# Side-chain changes in a minibinder for ComFB

The target is the competence protein ComFB. Its binding site runs along one helix and takes in neighbouring helical residues and a short loop.

Target sequence: MTKEGLVMQRVHNVMEDAVADLLQQQWRNLPAACHCDGCKADVYALTLNRLKPHYVRMPVGSMYVKAHLMTVQSRATILTALTESVKIISADPHH

Starting binder, 93 residues: NSFDELKEILLSILENMLVKFGFDNVADEIVRAVRSAVEDGWMALARYLVKQIYELVVEPNPDDADEIRKVYEKMVSLIDQLEAKYKEMKRNQ

The two are predicted to dock like this:
């Protein structure tokens, strides 16, 4: 890599991917009061705000931090944040 | 009171399972989430969360799968009893 090829690296919060993947897989199984797209987005946003972000430099095709987030302890933390968010949004939907 | 007693039995069983099978570092967080769902009478959410936690705990502990499954089934039975008790309390205002 030459000096003129040095480009600002993209920084990404991999928790966005982890929560989105879990929601895509589990949204229909979650006992939410409303399953509309607006409530899903509100649950997604609130879940992210309850979680510590994990920013990484994005190398294409490699997700080292994403593999770490699949530890059982990390999955438990994401799961509890998700269920608390479902509870909050279900009690006060914004639609 | 029977509802509060059943709740604390459920949460004690959950905490003991988490500590025994290597989840002591997240046990308080999980117990708080289940307590919150039960206290609000949202047994569907409590049942969902307990099922997901069971699946997480059994995955790294395959040799203990029968014991973990029996604990899970006991917790589901307690949630069923809590749900029945909650409905009775709401009916009586």
């Amino acid at each position: 890599m030459t000096k003129e090829g040095l480009v600002m690296q993209r920084v990404h919060n991999v928790m966005e991917d982890a929560v989105a993947d879990l929601l895509q897989q589990q949204w229909r199984n979650l006992p939410a009061a409303c399953h509309c797209d607006g409530c899903k987005a509100d649950v997604y946003a609130l879940t992210l705000n309850r979680l510590k972000p994990h920013y990484v430099r994005m190398p294409v095709g490699s997700m080292y931090v994403k593999a770490h987030l699949m530890t059982v302890q990390s999955r438990a933390t994401i799961l509890t944040a998700l269920t608390e968010s479902v509870k909050i949004i279900s009690a006060d939907p914004h639609h | 009171n029977s509802f509060d007693e059943l709740k604390e039995i459920l949460l004690s069983i959950l905490e003991n399972m988490l500590v025994k099978f290597g989840f002591d570092n997240v046990a308080d967080e999980i117990v708080r989430a289940v307590r919150s769902a039960v206290e609000d009478g949202w047994m569907a959410l409590a049942r969902y969360l307990v099922k997901q936690i069971y699946e997480l705990v059994v995955e790294p502990n395959p040799d203990d799968a029968d014991e973990i499954r029996k604990v899970y089934e006991k917790m589901v039975s307690l949630i069923d009893q809590l749900e029945a008790k909650y409905k009775e309390m709401k009916r009586n205002q």

The binder lays its second and third helices against the target helix that spans Val72 to Ser90, and reaches the loop at target Pro31. All structures and binding effects described here are computed, not measured. Each candidate is made from, and compared with, the best design so far, called the baseline.

## Candidate 1: positions 23 and 30

With alanine in place of Phe23 and valine in place of Ile30, predicted binding is better than that of the starting binder. Both changes shrink side chains on the second helix. Phe23 rests against target Val72, whereas alanine only grazes Val72 and Gln73; valine keeps isoleucine's contact with target Thr80. The contacts do not explain the gain, and neither change can be credited alone. Both carry forward.

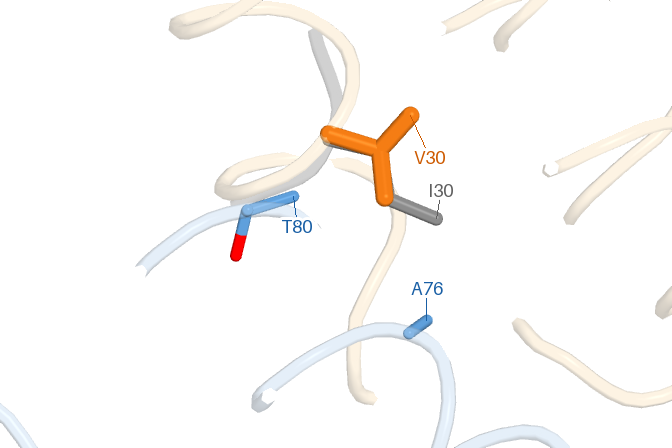
Valine (orange) in place of Ile30 (gray), with target Ala76 and Thr80 in blue. Only one of the repeated predictions is pictured each time, with dashes for its possible hydrogen bonds; some don't hold up in repeat predictions, and the text doesn't count them.

## Candidate 2: position 33

Threonine in place of Ala33 boosts predicted binding. On the second helix, alanine meets only target Thr80. Threonine also reaches target Thr83 and Glu84 and hydrogen-bonds to the latter, so a compact hydroxyl side chain probably suits this polar patch. This becomes the baseline.

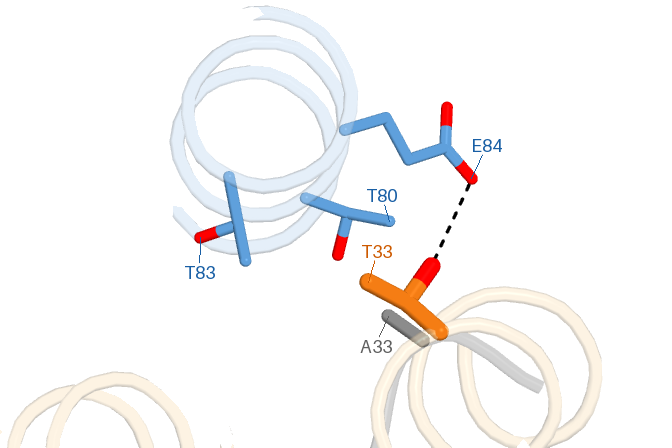
Threonine in place of Ala33, with target Thr80, Thr83 and Glu84.

## Candidate 3: position 48

If aspartate goes in place of Tyr48, computed binding drops sharply. From the third helix, tyrosine hydrogen-bonds to target Gln26 and covers target Asn29, Leu30 and Pro31. Aspartate retains only Pro31, and its charge may be costly beside this partly nonpolar loop. Tyr48 stays.

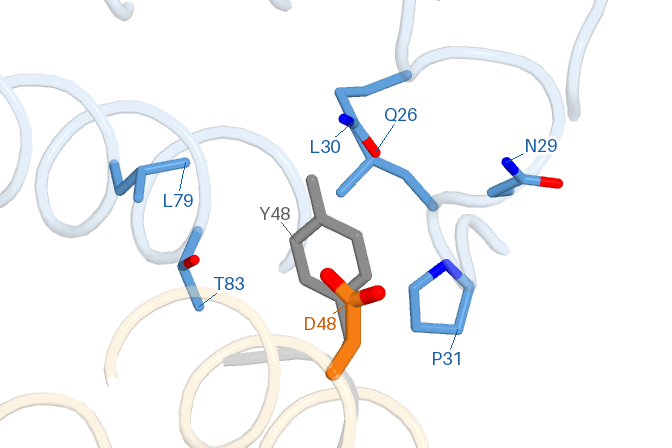
Aspartate in place of Tyr48, near target Gln26, Asn29, Leu30 and Pro31.

## Candidate 4: position 26

The predicted effect of phenylalanine in place of Val26 is strongly unfavorable. This second-helix valine sits against target Gln73 and Ala76. The ring keeps both and adds target Val72, but may be too bulky for the helices to seat well. Val26 stays.

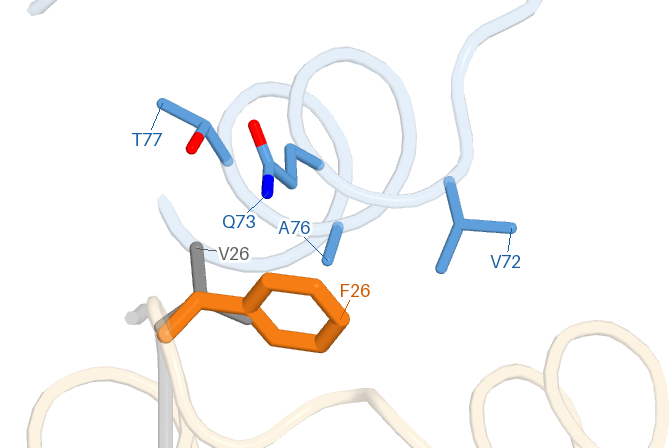
Phenylalanine in place of Val26, with target Val72, Gln73, Ala76 and Thr77.

## Candidate 5: positions 22 and 45

Once asparagine is in place of Gly22 and threonine in place of Leu45, the modelled interaction weakens greatly. In the baseline, loop residue Gly22 brushes target Gln73, and third-helix Leu45 lies against target Pro31, Thr83 and Lys87. The candidate cannot be placed reliably on the target, so its contacts are unknown. Lost loop flexibility or lost hydrophobic packing could be responsible, and neither change is kept.

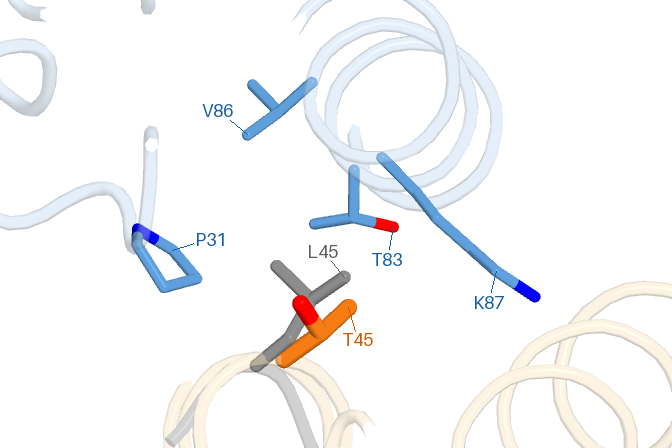
Threonine in place of Leu45, with target Pro31, Thr83, Val86 and Lys87.

## Candidate 6: position 33

With leucine in place of Thr33, the binder is predicted to underperform the baseline by a wide margin. Leucine still touches target Thr80 and Glu84, but loses Thr83 and the hydrogen bond. Binder Arg32 gains a salt bridge to target Glu84, while binder Asp40 loses its bridge to target Lys87. The larger, nonpolar side chain seems a poor fit, and Thr33 stays.

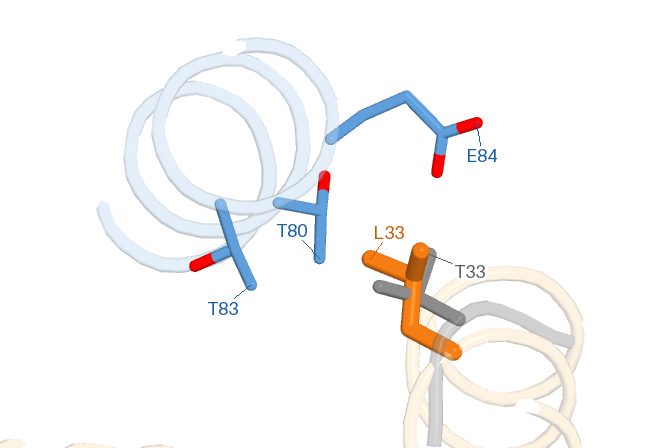
Leucine in place of Thr33, with target Thr80, Thr83 and Glu84.

## Candidate 7: position 48

Predicted binding with glutamate in place of Tyr48 is far worse than the baseline's. No dependable pose emerges to compare with tyrosine's hold on target Gln26 and the Pro31 loop. Together with aspartate, the result suggests that negative charge is unwelcome here. The change is dropped.

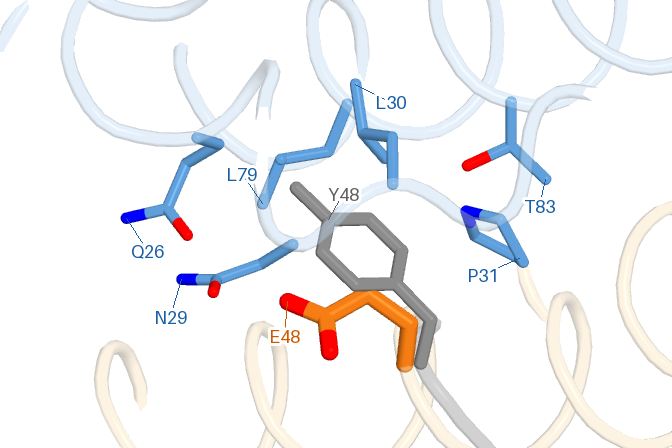
Glutamate in place of Tyr48, with target Gln26, Asn29, Leu30 and Pro31.

## Candidate 8: positions 44 and 48

Lysine in place of Ala44, together with histidine in place of Tyr48, reduces computed binding. On the third helix, lysine meets target Pro31 as alanine does, and histidine preserves tyrosine's contacts, including the hydrogen bond to target Gln26. The contacts leave the decline unexplained, and the two effects cannot be separated. The baseline stands.

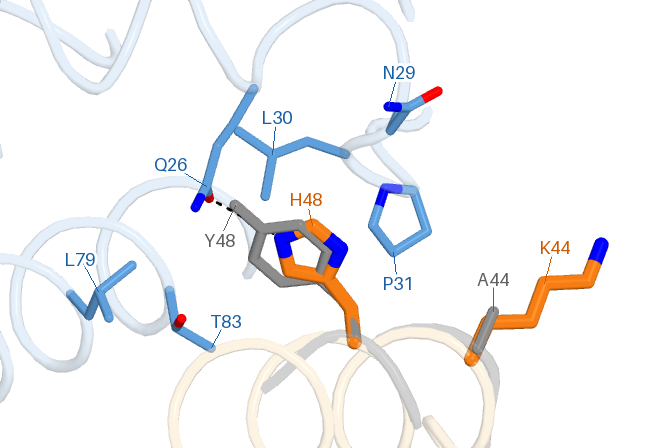
Histidine in place of Tyr48 and lysine in place of Ala44, near target Gln26 and Pro31.

## Candidate 9: position 29

If arginine goes in place of Glu29, predicted binding goes up. This second-helix glutamate lies against target Thr77 and Thr80. Arginine extends over target Thr80, Ala81 and Glu84, forms a salt bridge with Glu84, and hydrogen-bonds to the backbone of target Arg50. These gains plausibly outweigh the nearby positive charge of Arg50. This becomes the baseline.

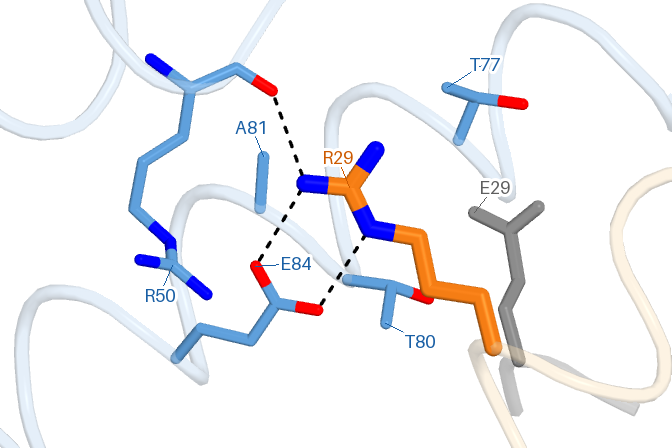
Arginine in place of Glu29, with target Arg50, Thr77, Thr80, Ala81 and Glu84.

## Candidate 10: position 29

The computed effect of proline in place of Arg29 is unfavorable. Proline scarcely reaches target Thr80 and gives up arginine's salt bridge and hydrogen bond. Lacking a backbone NH, it may also strain the helix. Arg29 stays.

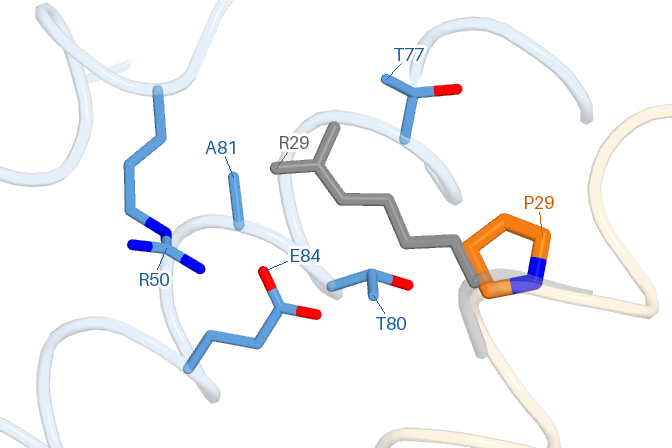
Proline in place of Arg29, with target Arg50, Thr80 and Glu84.

## Candidate 11: positions 45 and 56

Once phenylalanine is in place of Leu45 and alanine in place of Leu56, the predicted interaction weakens greatly. Phe45 keeps target Pro31 and Thr83 but trades target Lys87 for Leu30. Further along the third helix, Ala56 keeps target Arg75 but trades Ala76 for Val72. Crowding at one position or lost hydrophobic bulk at the other could explain the result. Both changes are dropped.

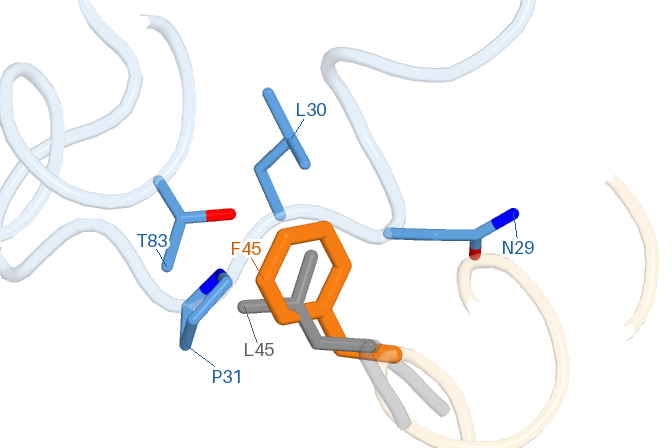
Phenylalanine in place of Leu45, with the old binder overlaid on the new pose beside target Asn29, Leu30, Pro31 and Thr83.

## Candidate 12: position 21

With methionine in place of Phe21, the binder is expected to roughly match the baseline. This first-helix phenylalanine only skims target Val72, and methionine makes no consistent target contact, so there is probably little to lose. Phe21 stays.

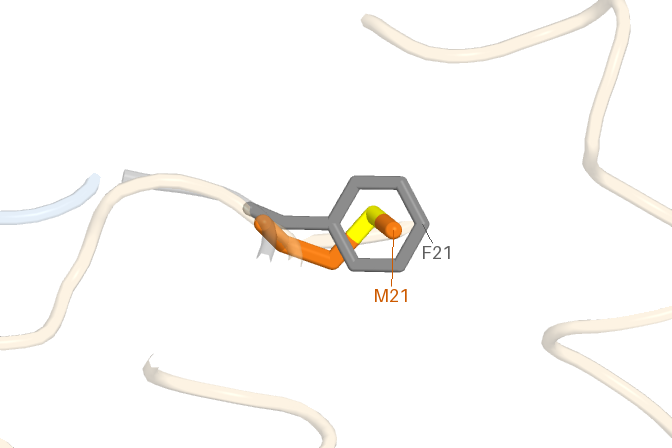
Methionine in place of Phe21, with no target residue near enough to draw.

## Candidate 13: position 29

Modelled binding with leucine in place of Arg29 is worse than the baseline's. Leucine rests on target Thr77 and Thr80 but cannot reproduce the polar links to target Glu84 and Arg50. Since leucine suits helices well, those missing links are a likely cause shared with proline. Arg29 stays.

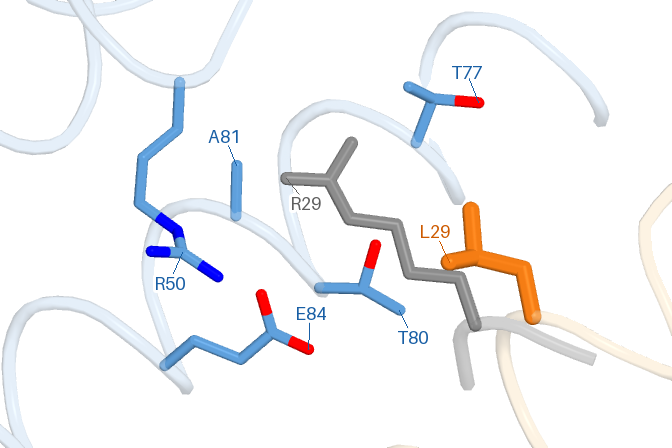
Leucine in place of Arg29, with target Arg50, Thr77, Thr80 and Glu84.

## Candidate 14: position 48

If serine goes in place of Tyr48, predicted binding stays about level. Serine keeps only target Pro31, giving up the hydrogen bond to target Gln26 and contact with target Asn29, Leu30 and Leu79. Binder Gln52 now touches Gln26. Although the baseline has changed since the acidic candidates, this suggests their charge matters more than the missing ring. Tyr48 is retained.

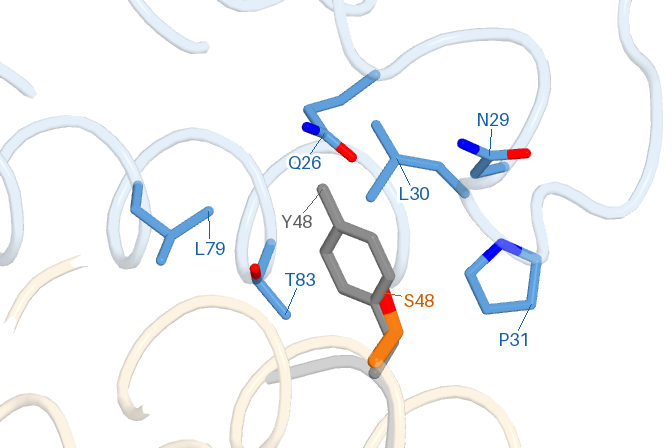
Serine in place of Tyr48, with target Gln26, Asn29, Leu30, Pro31 and Leu79.

## Candidate 15: position 30

The modelled effect of histidine in place of Val30 is strongly unfavorable. Valine simply touches target Thr80. Histidine adds target Leu79 and hydrogen-bonds to Thr80 and the Ala76 backbone, but hydrogen bonds from binder Val26 to target Gln73 and from binder Arg29 to target Arg50 disappear. The ring may unsettle its neighbours, and Val30 stays.

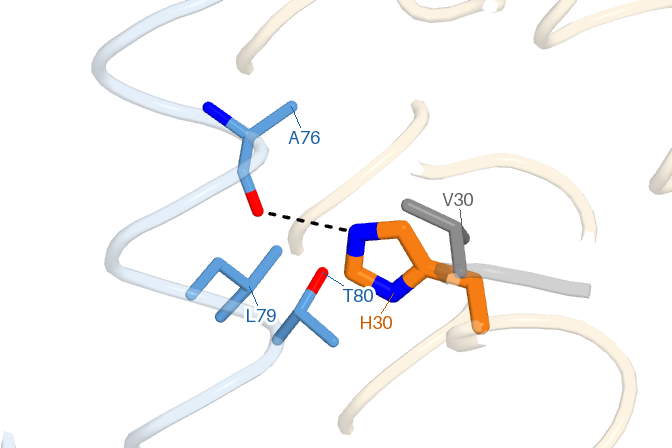
Histidine in place of Val30, with target Ala76, Leu79 and Thr80.

## Candidate 16: position 23

Once glutamate is in place of Ala23, the computed interaction weakens. Glutamate lies against target Val72 and Gln73, which alanine hardly reaches, while binder Val26 loses its hold on Gln73. The longer side chain may displace a more useful contact. Ala23 stays.

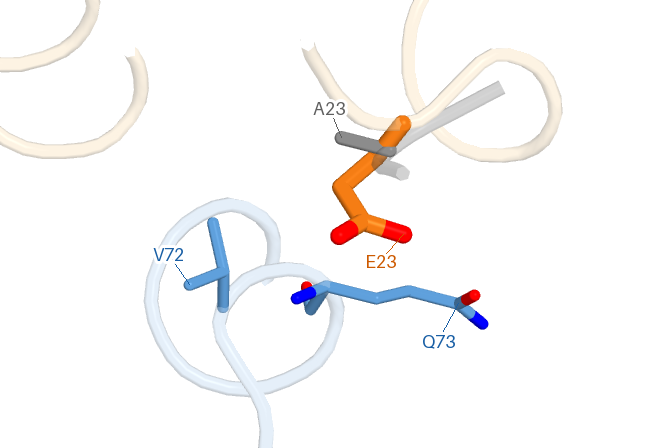
Glutamate in place of Ala23, with target Val72 and Gln73.

## The best design and what the predictions favor

Candidate 9 ranks highest, with predicted binding far better than the starting binder's. It carries alanine in place of Phe23, arginine in place of Glu29, valine in place of Ile30 and threonine in place of Ala33.

Final sequence: NSFDELKEILLSILENMLVKFGADNVADRVVRTVRSAVEDGWMALARYLVKQIYELVVEPNPDDADEIRKVYEKMVSLIDQLEAKYKEMKRNQ

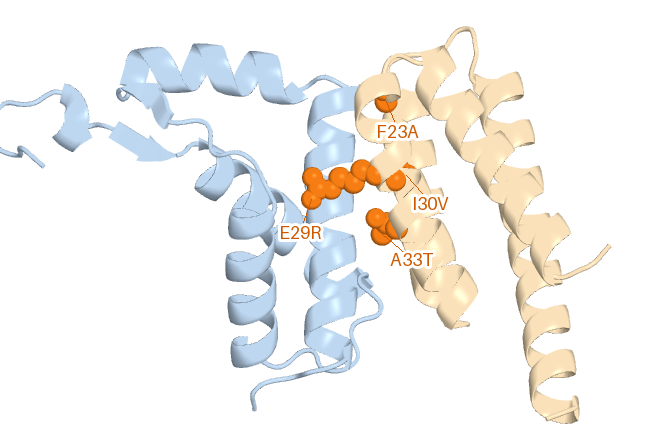
The final complex, with the target pale blue, the binder pale orange and side chains that differ from the start as orange spheres.

On the binder's second helix, the predictions favor polar partners for target Glu84: a long, positive arginine at 29 and a compact, hydrogen-bonding threonine at 33. Each is supported by a single change. Nearby, they favor modest side chains, with alanine at 23 and valine at 26 and 30.

On the third helix, binder Leu45, Leu49, Ile53 and Leu56 form a hydrophobic face over target Pro31, Ala76, Leu79 and Thr83. Salt bridges flank it, from binder Asp40 to target Lys87 and from binder Glu59 to target Arg75. The modelled structure argues for keeping these, though none is tested alone. Binder position 48 accepts tyrosine or serine.

The predictions argue against acidic residues at binder positions 48 and 23, leucine at 29 or 33, proline at 29, and bulky rings at 26 or 30, even where those rings add contacts.